Side-chain swaps in a minibinder against a DUF5615 protein

The target is a DUF5615 domain-containing protein from Pseudomonadota.

Target sequence: MKLLLDENLSRRLVPFLQHAYPGTSQVVLLGLESASDREVWQKAKDDGYVIVTRDADFQELSLVWGQPPKVVRLRTLNQTRAATLKVLLDHRELIVESLVTHGLASVEIIP

Starting binder, the first parent sequence: GVYEFDENFPKEEGKEEAMDAVDIMLIMIKHYKETREKLAKRILKAFKEGDFLENLELINILELKEEDDETILELEFEDKDGKKFKLTARVKN

Co-folded model of the target and the binder:
């Protein structure tokens, strides 16, 4: 499973995520910093990314346009880089189970 | 956690960055089941590739060991002037 971190998640986390989520990137690293949500959606669909976001907007797009891509929404209060990394690593098995095993279009992470 | 900084370690911002680096390292140690040597190399590479630290660079992991209920890290940082500083962190598991 490879992740696409949206613009509000630090691109500096990408190297720390590679072992658990090989091929993971971030919208700025892909040259998408000025892209619309639709363009980010299409890139994630075409290249097989799972979108990671803090906002409801990609989850809402999932309801309208359907999967793929799949969406992970982080609803955690602590938004530091360390806390974000911890959340994604701690919940890897749950994320994979929800999105791959159970085939869900999205999952919310609430601590 | 107990943090022992070198005497001339950069003040507040530098110490905060170093403690943030320790937090990231503890997360990596918990989640990656690799040999200590291989894990240390992965951690150093990730800090460099991510340009994670603003005022310091993590240049060496001199010690990384887990004892019963704590993790012990001995780290070497370098500032923008090339000056090197050590930090020893003891953090409960």
């Amino acid at each position: 499973m490879k992740l696409l971190l949206d613009e509000n998640l630090s691109r500096r986390l990408v190297p720390f995520l590679q072992h658990a989520y090989p091929g993971t990137s971030q919208v700025v690293l892909l040259g998408l910093e000025s892209a619309s949500d639709r363009e980010v959606w299409q890139k994630a669909k075409d290249d097989g990314y799972v979108i990671v976001t803090r906002d409801a907007d990609f989850q809402e797009l999932s309801l309208v346009w359907g999967q793929p891509p799949k969406v992970v929404r982080l609803r955690t209060l602590n938004q530091t880089r360390a806390a974000t990394l911890k959340v994604l690593l701690d919940h890897r098995e749950l994320i994979v189970e929800s999105l791959v095993t159970h085939g869900l279009a999205s999952v919310e992470i609430i601590p | 956690g107990v943090y022992e900084f070198d005497e001339n370690f950069p003040k507040e911002e530098g110490k905060e960055e170093a403690m943030d680096a320790v937090d990231i390292m503890l997360i990596m140690i918990k989640h990656y089941k690799e040999t200590r040597e291989k894990l240390a190399k992965r951690i150093l590479k990730a800090f460099k590739e991510g340009d994670f630290l603003e005022n310091l660079e993590l240049i060496n992991i001199l010690e990384l060991k887990e004892e019963d209920d704590e993790t012990i890290l001995e780290l070497e940082f370098e500032d923008k002037d090339g000056k090197k500083f050590k930090l020893t962190a003891r953090v409960k598991n």

All structures and binding outcomes here are computed, and none has been measured.

Design 1 swaps binder tyrosine 32 to phenylalanine and arginine 42 to threonine. Both old residues touch target His19, and Tyr32 also hydrogen-bonds to the backbone of target Phe16. Is this a gain, a loss or a wash?

Result: A predicted gain, and this becomes the parent sequence. Phe32 loses the hydrogen bond but stays against His19, while Thr42 makes no lasting contact. Loop position 32 may prefer a wholly nonpolar ring, though this design cannot separate the swaps.

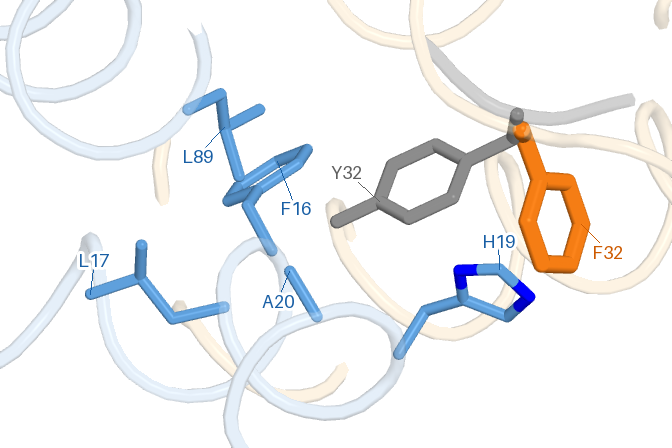
Tyrosine 32 to phenylalanine, with the old side chain gray, the new one orange, and target residues including Phe16, His19 and Leu89 blue. Dashes in these pictures mark polar contacts in a single prediction; the discussion ignores those that don't recur across predictions.

Design 2 swaps binder isoleucine 27 to valine and alanine 89 to valine. Ile27, in the first helix, rests on target Ala82, Leu85 and Lys86; Ala89, in a strand, has no regular target partner. Does this compromise binding?

Result: No, predicted binding strengthens, and both swaps enter the parent sequence. Val27 keeps the same partners, and binder Val89 gains none. Binder Asp20 now forms a salt bridge with target Arg81, and Phe32 reaches target Leu89. Binder Lys30 loses a salt bridge to target Asp90, while Phe52 loses contact with target Phe16 and its backbone hydrogen bond to Arg81. The binder may settle differently, through either swap.

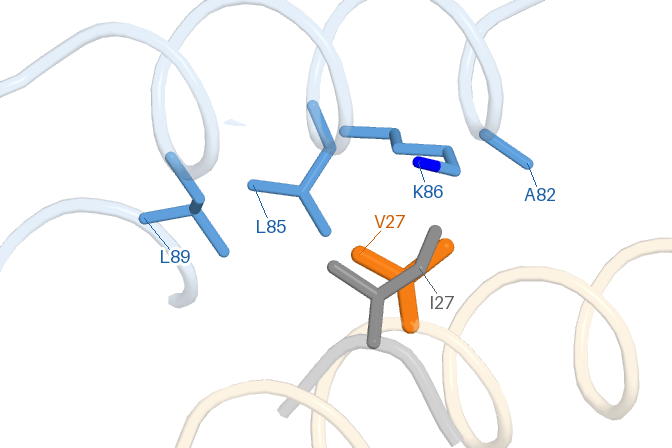
Isoleucine 27 to valine, with target Ala82, Leu85 and Lys86.

Design 3 swaps binder phenylalanine 32 to glutamine and phenylalanine 52 to tryptophan, both in loops. Phe32 touches target His19 and Leu89, and Phe52 touches target Arg81. Might this variant bind more poorly?

Result: Yes, much poorer binding is expected, so the parent sequence stays. Trp52 adds target Arg12, Leu13 and Phe16, but Gln32 loses Leu89. Lost nonpolar packing or the bulkier ring could be responsible.

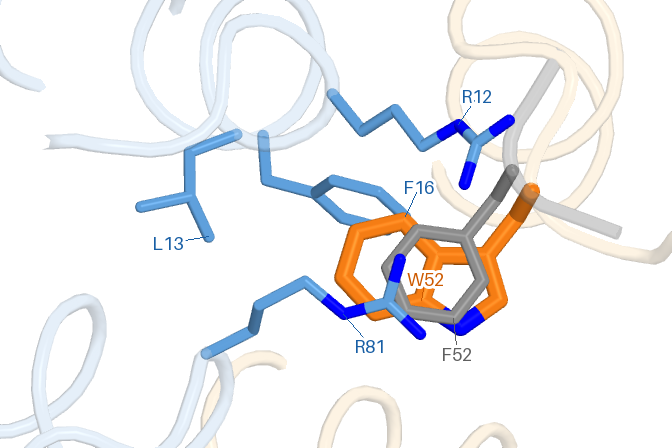
Phenylalanine 52 to tryptophan, with target Arg12, Leu13, Phe16 and Arg81.

Design 4 swaps methionine 28 to tyrosine and histidine 31 to lysine in the binder's first helix. Met28 lies against target Phe16 and Leu85; His31 touches target Leu89 and hydrogen-bonds to Asp90. Gain, loss or wash?

Result: A large predicted loss, and neither swap is kept. Lys31 forms a salt bridge with Asp90 and a hydrogen bond to Leu89's backbone, and binder Phe52 reaches target Arg12. However, Tyr28 loses Leu85. A rigid ring may fit less well than flexible methionine, though lysine could also contribute.

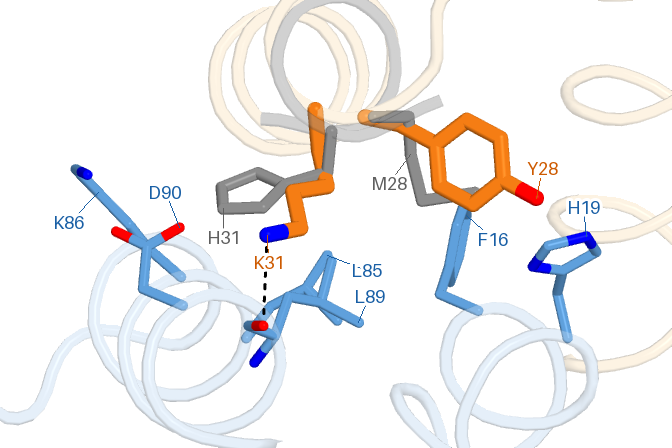
Methionine 28 to tyrosine and histidine 31 to lysine, with target Phe16, Leu85, Leu89 and Asp90.

Design 5 swaps binder histidine 31 to isoleucine and phenylalanine 32 to lysine. Between them, the old residues contact target His19, Leu89 and Asp90. Does binding suffer?

Result: Yes, predicted binding falls sharply, and the parent sequence stands. No reliable bound arrangement emerges, so contacts cannot explain the loss.

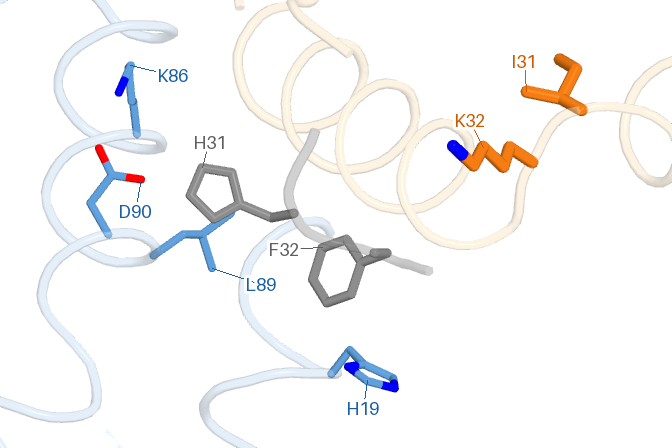
Histidine 31 to isoleucine and phenylalanine 32 to lysine, overlaid on the parent's pose, with target His19, Leu89 and Asp90.

Design 6 swaps glutamate 49 to histidine in the binder's second helix, where Glu49 touches target Pro15. Should we expect poorer binding?

Result: Yes, poorer binding is expected, and Glu49 stays. His49 still touches Pro15, so the contacts offer no explanation.

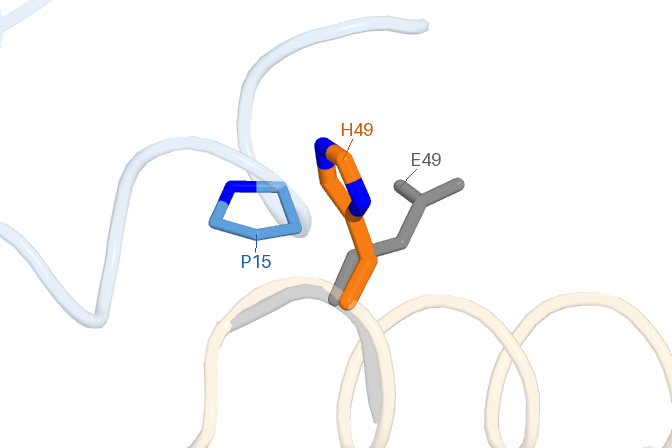
Glutamate 49 to histidine, with target Pro15.

Design 7 swaps binder phenylalanine 47 to tryptophan. Phe47, in the second helix, rests against target Phe16. Gain, loss or wash?

Result: A large predicted loss, so Phe47 remains. Trp47 still meets Phe16, and binder Phe52 gains target Arg12 and Phe16, but Phe32 leaves target Leu89. The larger ring probably shifts how the binder sits.

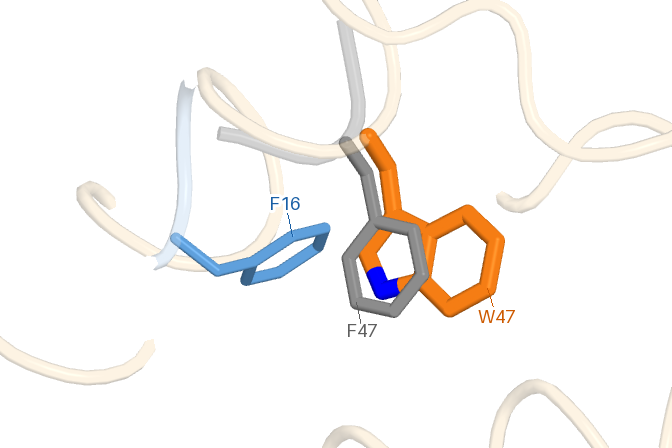
Phenylalanine 47 to tryptophan, with target Phe16.

Design 8 swaps binder phenylalanine 32 to glutamate and glutamate 49 to arginine. Phe32 meets target His19 and Leu89, and Glu49 meets target Pro15. Is binding compromised?

Result: Yes, modelled binding weakens, and both swaps are dropped. Arg49 keeps Pro15, while Glu32 hydrogen-bonds to His19 but loses Leu89. The polar bond may not repay the lost packing, though the charge reversal at 49 could matter too.

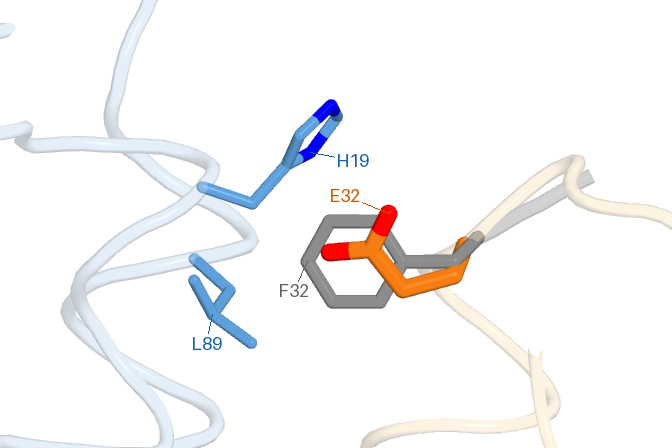
Phenylalanine 32 to glutamate, with target His19 and Leu89.

Design 9 swaps binder histidine 31 to lysine and aspartate 51 to glutamate. His31 contacts target Leu89 and Asp90; loop residue Asp51 makes a backbone hydrogen bond to target Arg12. Might this variant bind less well?

Result: Yes, weaker binding is predicted, leaving the parent sequence unchanged. Glu51 keeps the backbone bond. Lys31 touches Leu89 and bonds to its backbone but misses Asp90. Lysine may fit less snugly than histidine, although neither swap is isolated.

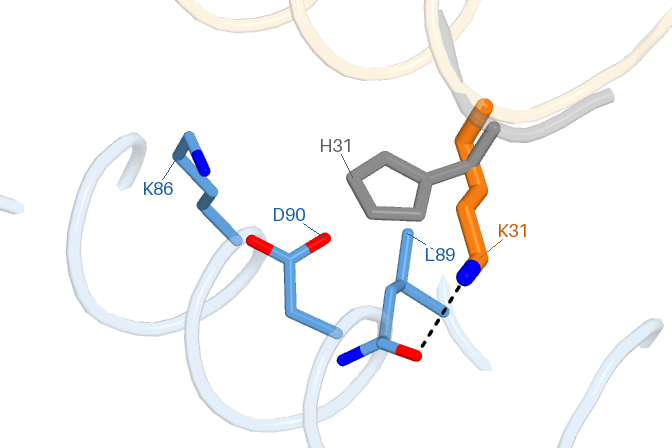
Histidine 31 to lysine, with target Lys86, Leu89 and Asp90.

Design 10 swaps binder aspartate 23 to glycine and histidine 31 to asparagine. Asp23 grazes target Ala82, and His31 contacts target Leu89 and Asp90. Gain, loss or wash?

Result: A large predicted loss, and the design is set aside. Both positions keep their contacts, but binder Asp51 loses its bond to target Arg12. Glycine may loosen the first helix, or asparagine may replace the ring poorly.

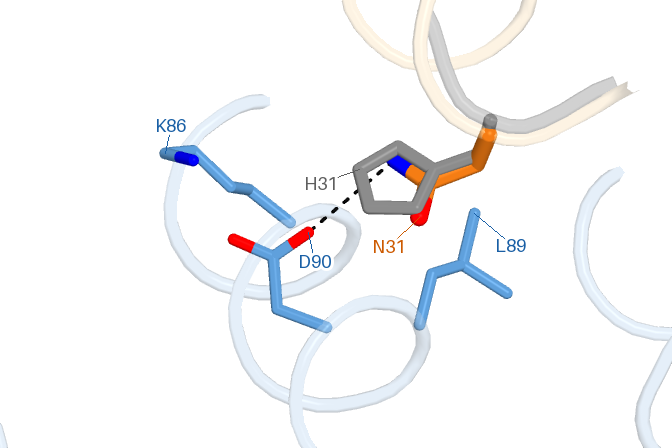
Histidine 31 to asparagine, with target Lys86, Leu89 and Asp90.

Design 11 swaps alanine 46 to tryptophan and glycine 50 to tyrosine in the binder's second helix. Ala46 sits against target Pro15 and Phe16, while Gly50 only brushes target Arg12 and Pro15. Does this compromise binding?

Result: Yes, severely in the prediction, so neither is kept. Trp46 retains its partners, and Tyr50 engages target Arg12, Val14, Pro15 and Leu29. Binder Phe52 gains contacts and Phe32 loses target Leu89, just as in design 7, suggesting that added bulk displaces the binder.

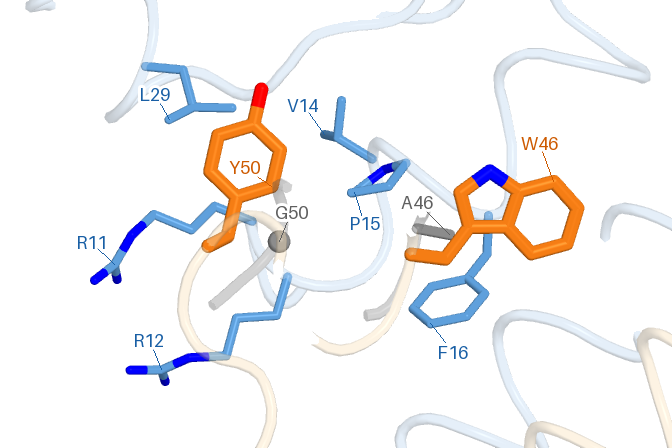
Alanine 46 to tryptophan and glycine 50 to tyrosine, with target Arg12, Val14, Pro15, Phe16 and Leu29.

Design 12 swaps binder valine 27 to isoleucine and phenylalanine 47 to tryptophan. Val27 touches target Ala82, Leu85 and Lys86, and Phe47 touches target Phe16. Might binding be poorer?

Result: Yes, far poorer binding is expected, and the parent sequence stays. Both positions keep their partners, and the shifts of design 7 recur. Trp47 alone causes a large predicted loss, so this says little about Ile27.

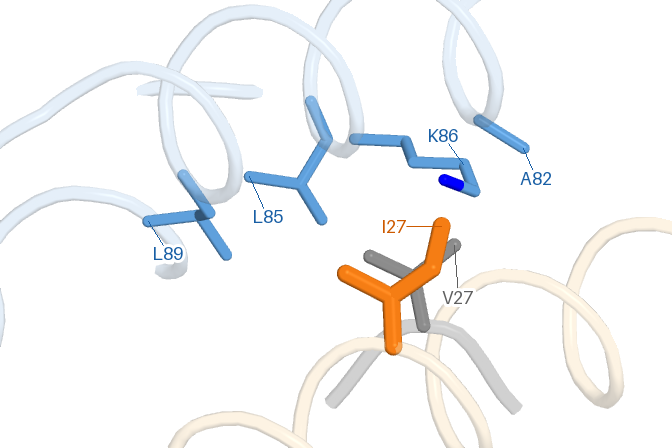
Valine 27 to isoleucine, with target Ala82, Leu85 and Lys86.

Design 13 swaps binder histidine 31 to methionine. His31 leans on target Leu89 and hydrogen-bonds to Asp90. Gain, loss or wash?

Result: A predicted loss, so His31 stays. Met31 touches both partners without the hydrogen bond. Since the asparagine design keeps that bond and still falls, histidine's advantage may combine shape with polarity.

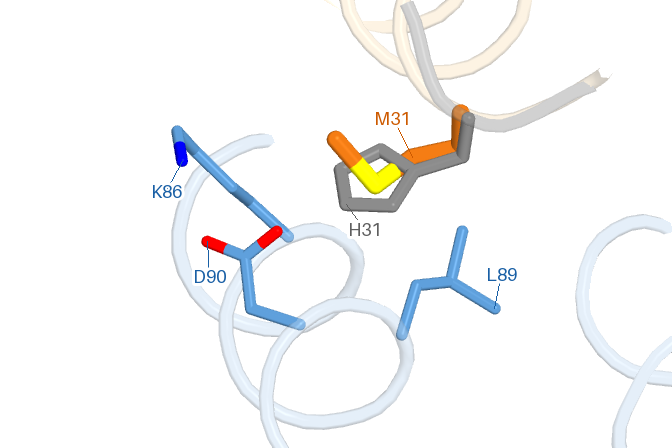
Histidine 31 to methionine, with target Lys86, Leu89 and Asp90.

Design 14 swaps binder valine 27 to phenylalanine and aspartate 51 to glutamine. Val27 sits among target Ala82, Leu85 and Lys86, and Asp51 has a backbone bond to target Arg12. Does binding suffer?

Result: Yes, computed binding is much weaker, and both swaps are discarded. The binder cannot be placed reliably, so crowding at 27 and lost charge at 51 are only possible explanations.

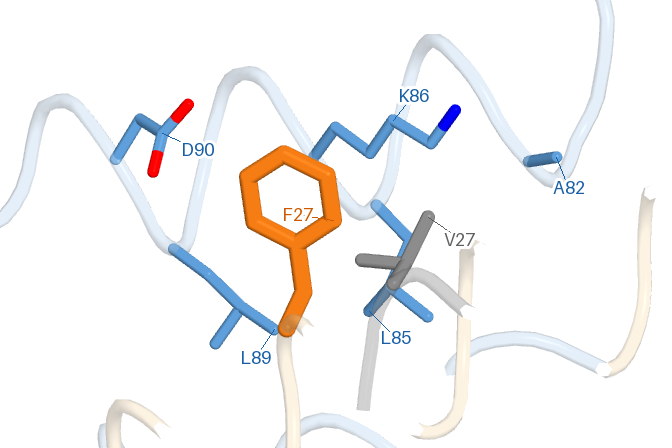
Valine 27 to phenylalanine, with target Ala82, Leu85 and Lys86.

Design 15 swaps binder phenylalanine 32 to tyrosine and phenylalanine 52 to tryptophan. Phe32 contacts target His19 and Leu89, and Phe52 contacts target Arg81. Might this variant bind more poorly?

Result: Yes, it is predicted to bind far more poorly and is not kept. Tyr32 regains its bond to target Phe16's backbone but loses Leu89, while Trp52 spreads as in design 3. Both designs share Trp52 and the lost Leu89 contact, so either could be the cause.

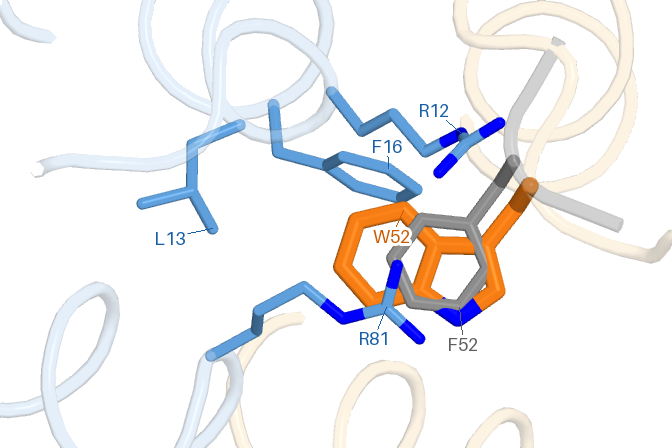
Phenylalanine 52 to tryptophan, with target Arg12, Leu13, Phe16 and Arg81.

Design 16 swaps threonine 42 to arginine in the binder's second helix, where Thr42 has no lasting target contact. Gain, loss or wash?

Result: A predicted gain, and the swap is kept. Arg42 touches target His19 again, probably thanks to its longer reach. This suggests that Phe32 drives the gain in design 1.

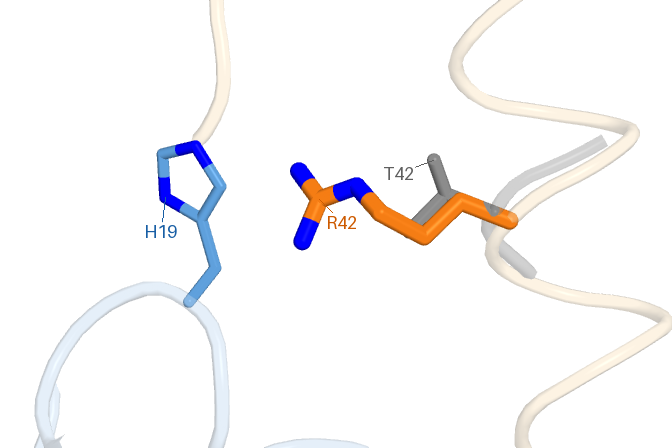
Threonine 42 to arginine, with target His19.

Design 16 is the best overall: GVYEFDENFPKEEGKEEAMDAVDIMLVMIKHFKETREKLAKRILKAFKEGDFLENLELINILELKEEDDETILELEFEDKDGKKFKLTVRVKN

It differs from the start at binder Val27, Phe32 and Val89, and is predicted to bind far better, with a confidently modelled interface.

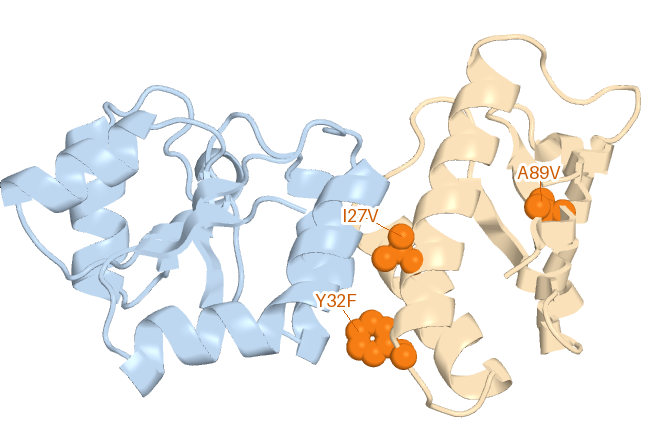
The final complex, with the target pale blue, the binder pale orange and side chains that differ from the start as orange spheres.

The predictions favor a closely fitted nonpolar face: binder Ile24, Val27, Met28 and Phe47 over the patch around target Phe16 and Leu85. Beside it, they favor a phenylalanine at 32 spanning target His19 and Leu89, and a long arginine at 42 reaching His19. Histidine is preferred at 31, against target Leu89, although its bond to Asp90 is absent from the final model.

At the edges, the favored binder pairs acidic Asp20 and Asp51 with target Arg81 and Arg12 respectively, keeps Glu49 on target Pro15 and Phe52 on Arg81, and stays small at 46 and 50. The predictions argue against tryptophan at 47 and, from paired swaps only, against larger aromatic residues at 27, 28, 46, 50 or 52 and polar replacements at 32. Extra contacts alone do not promise better predicted binding.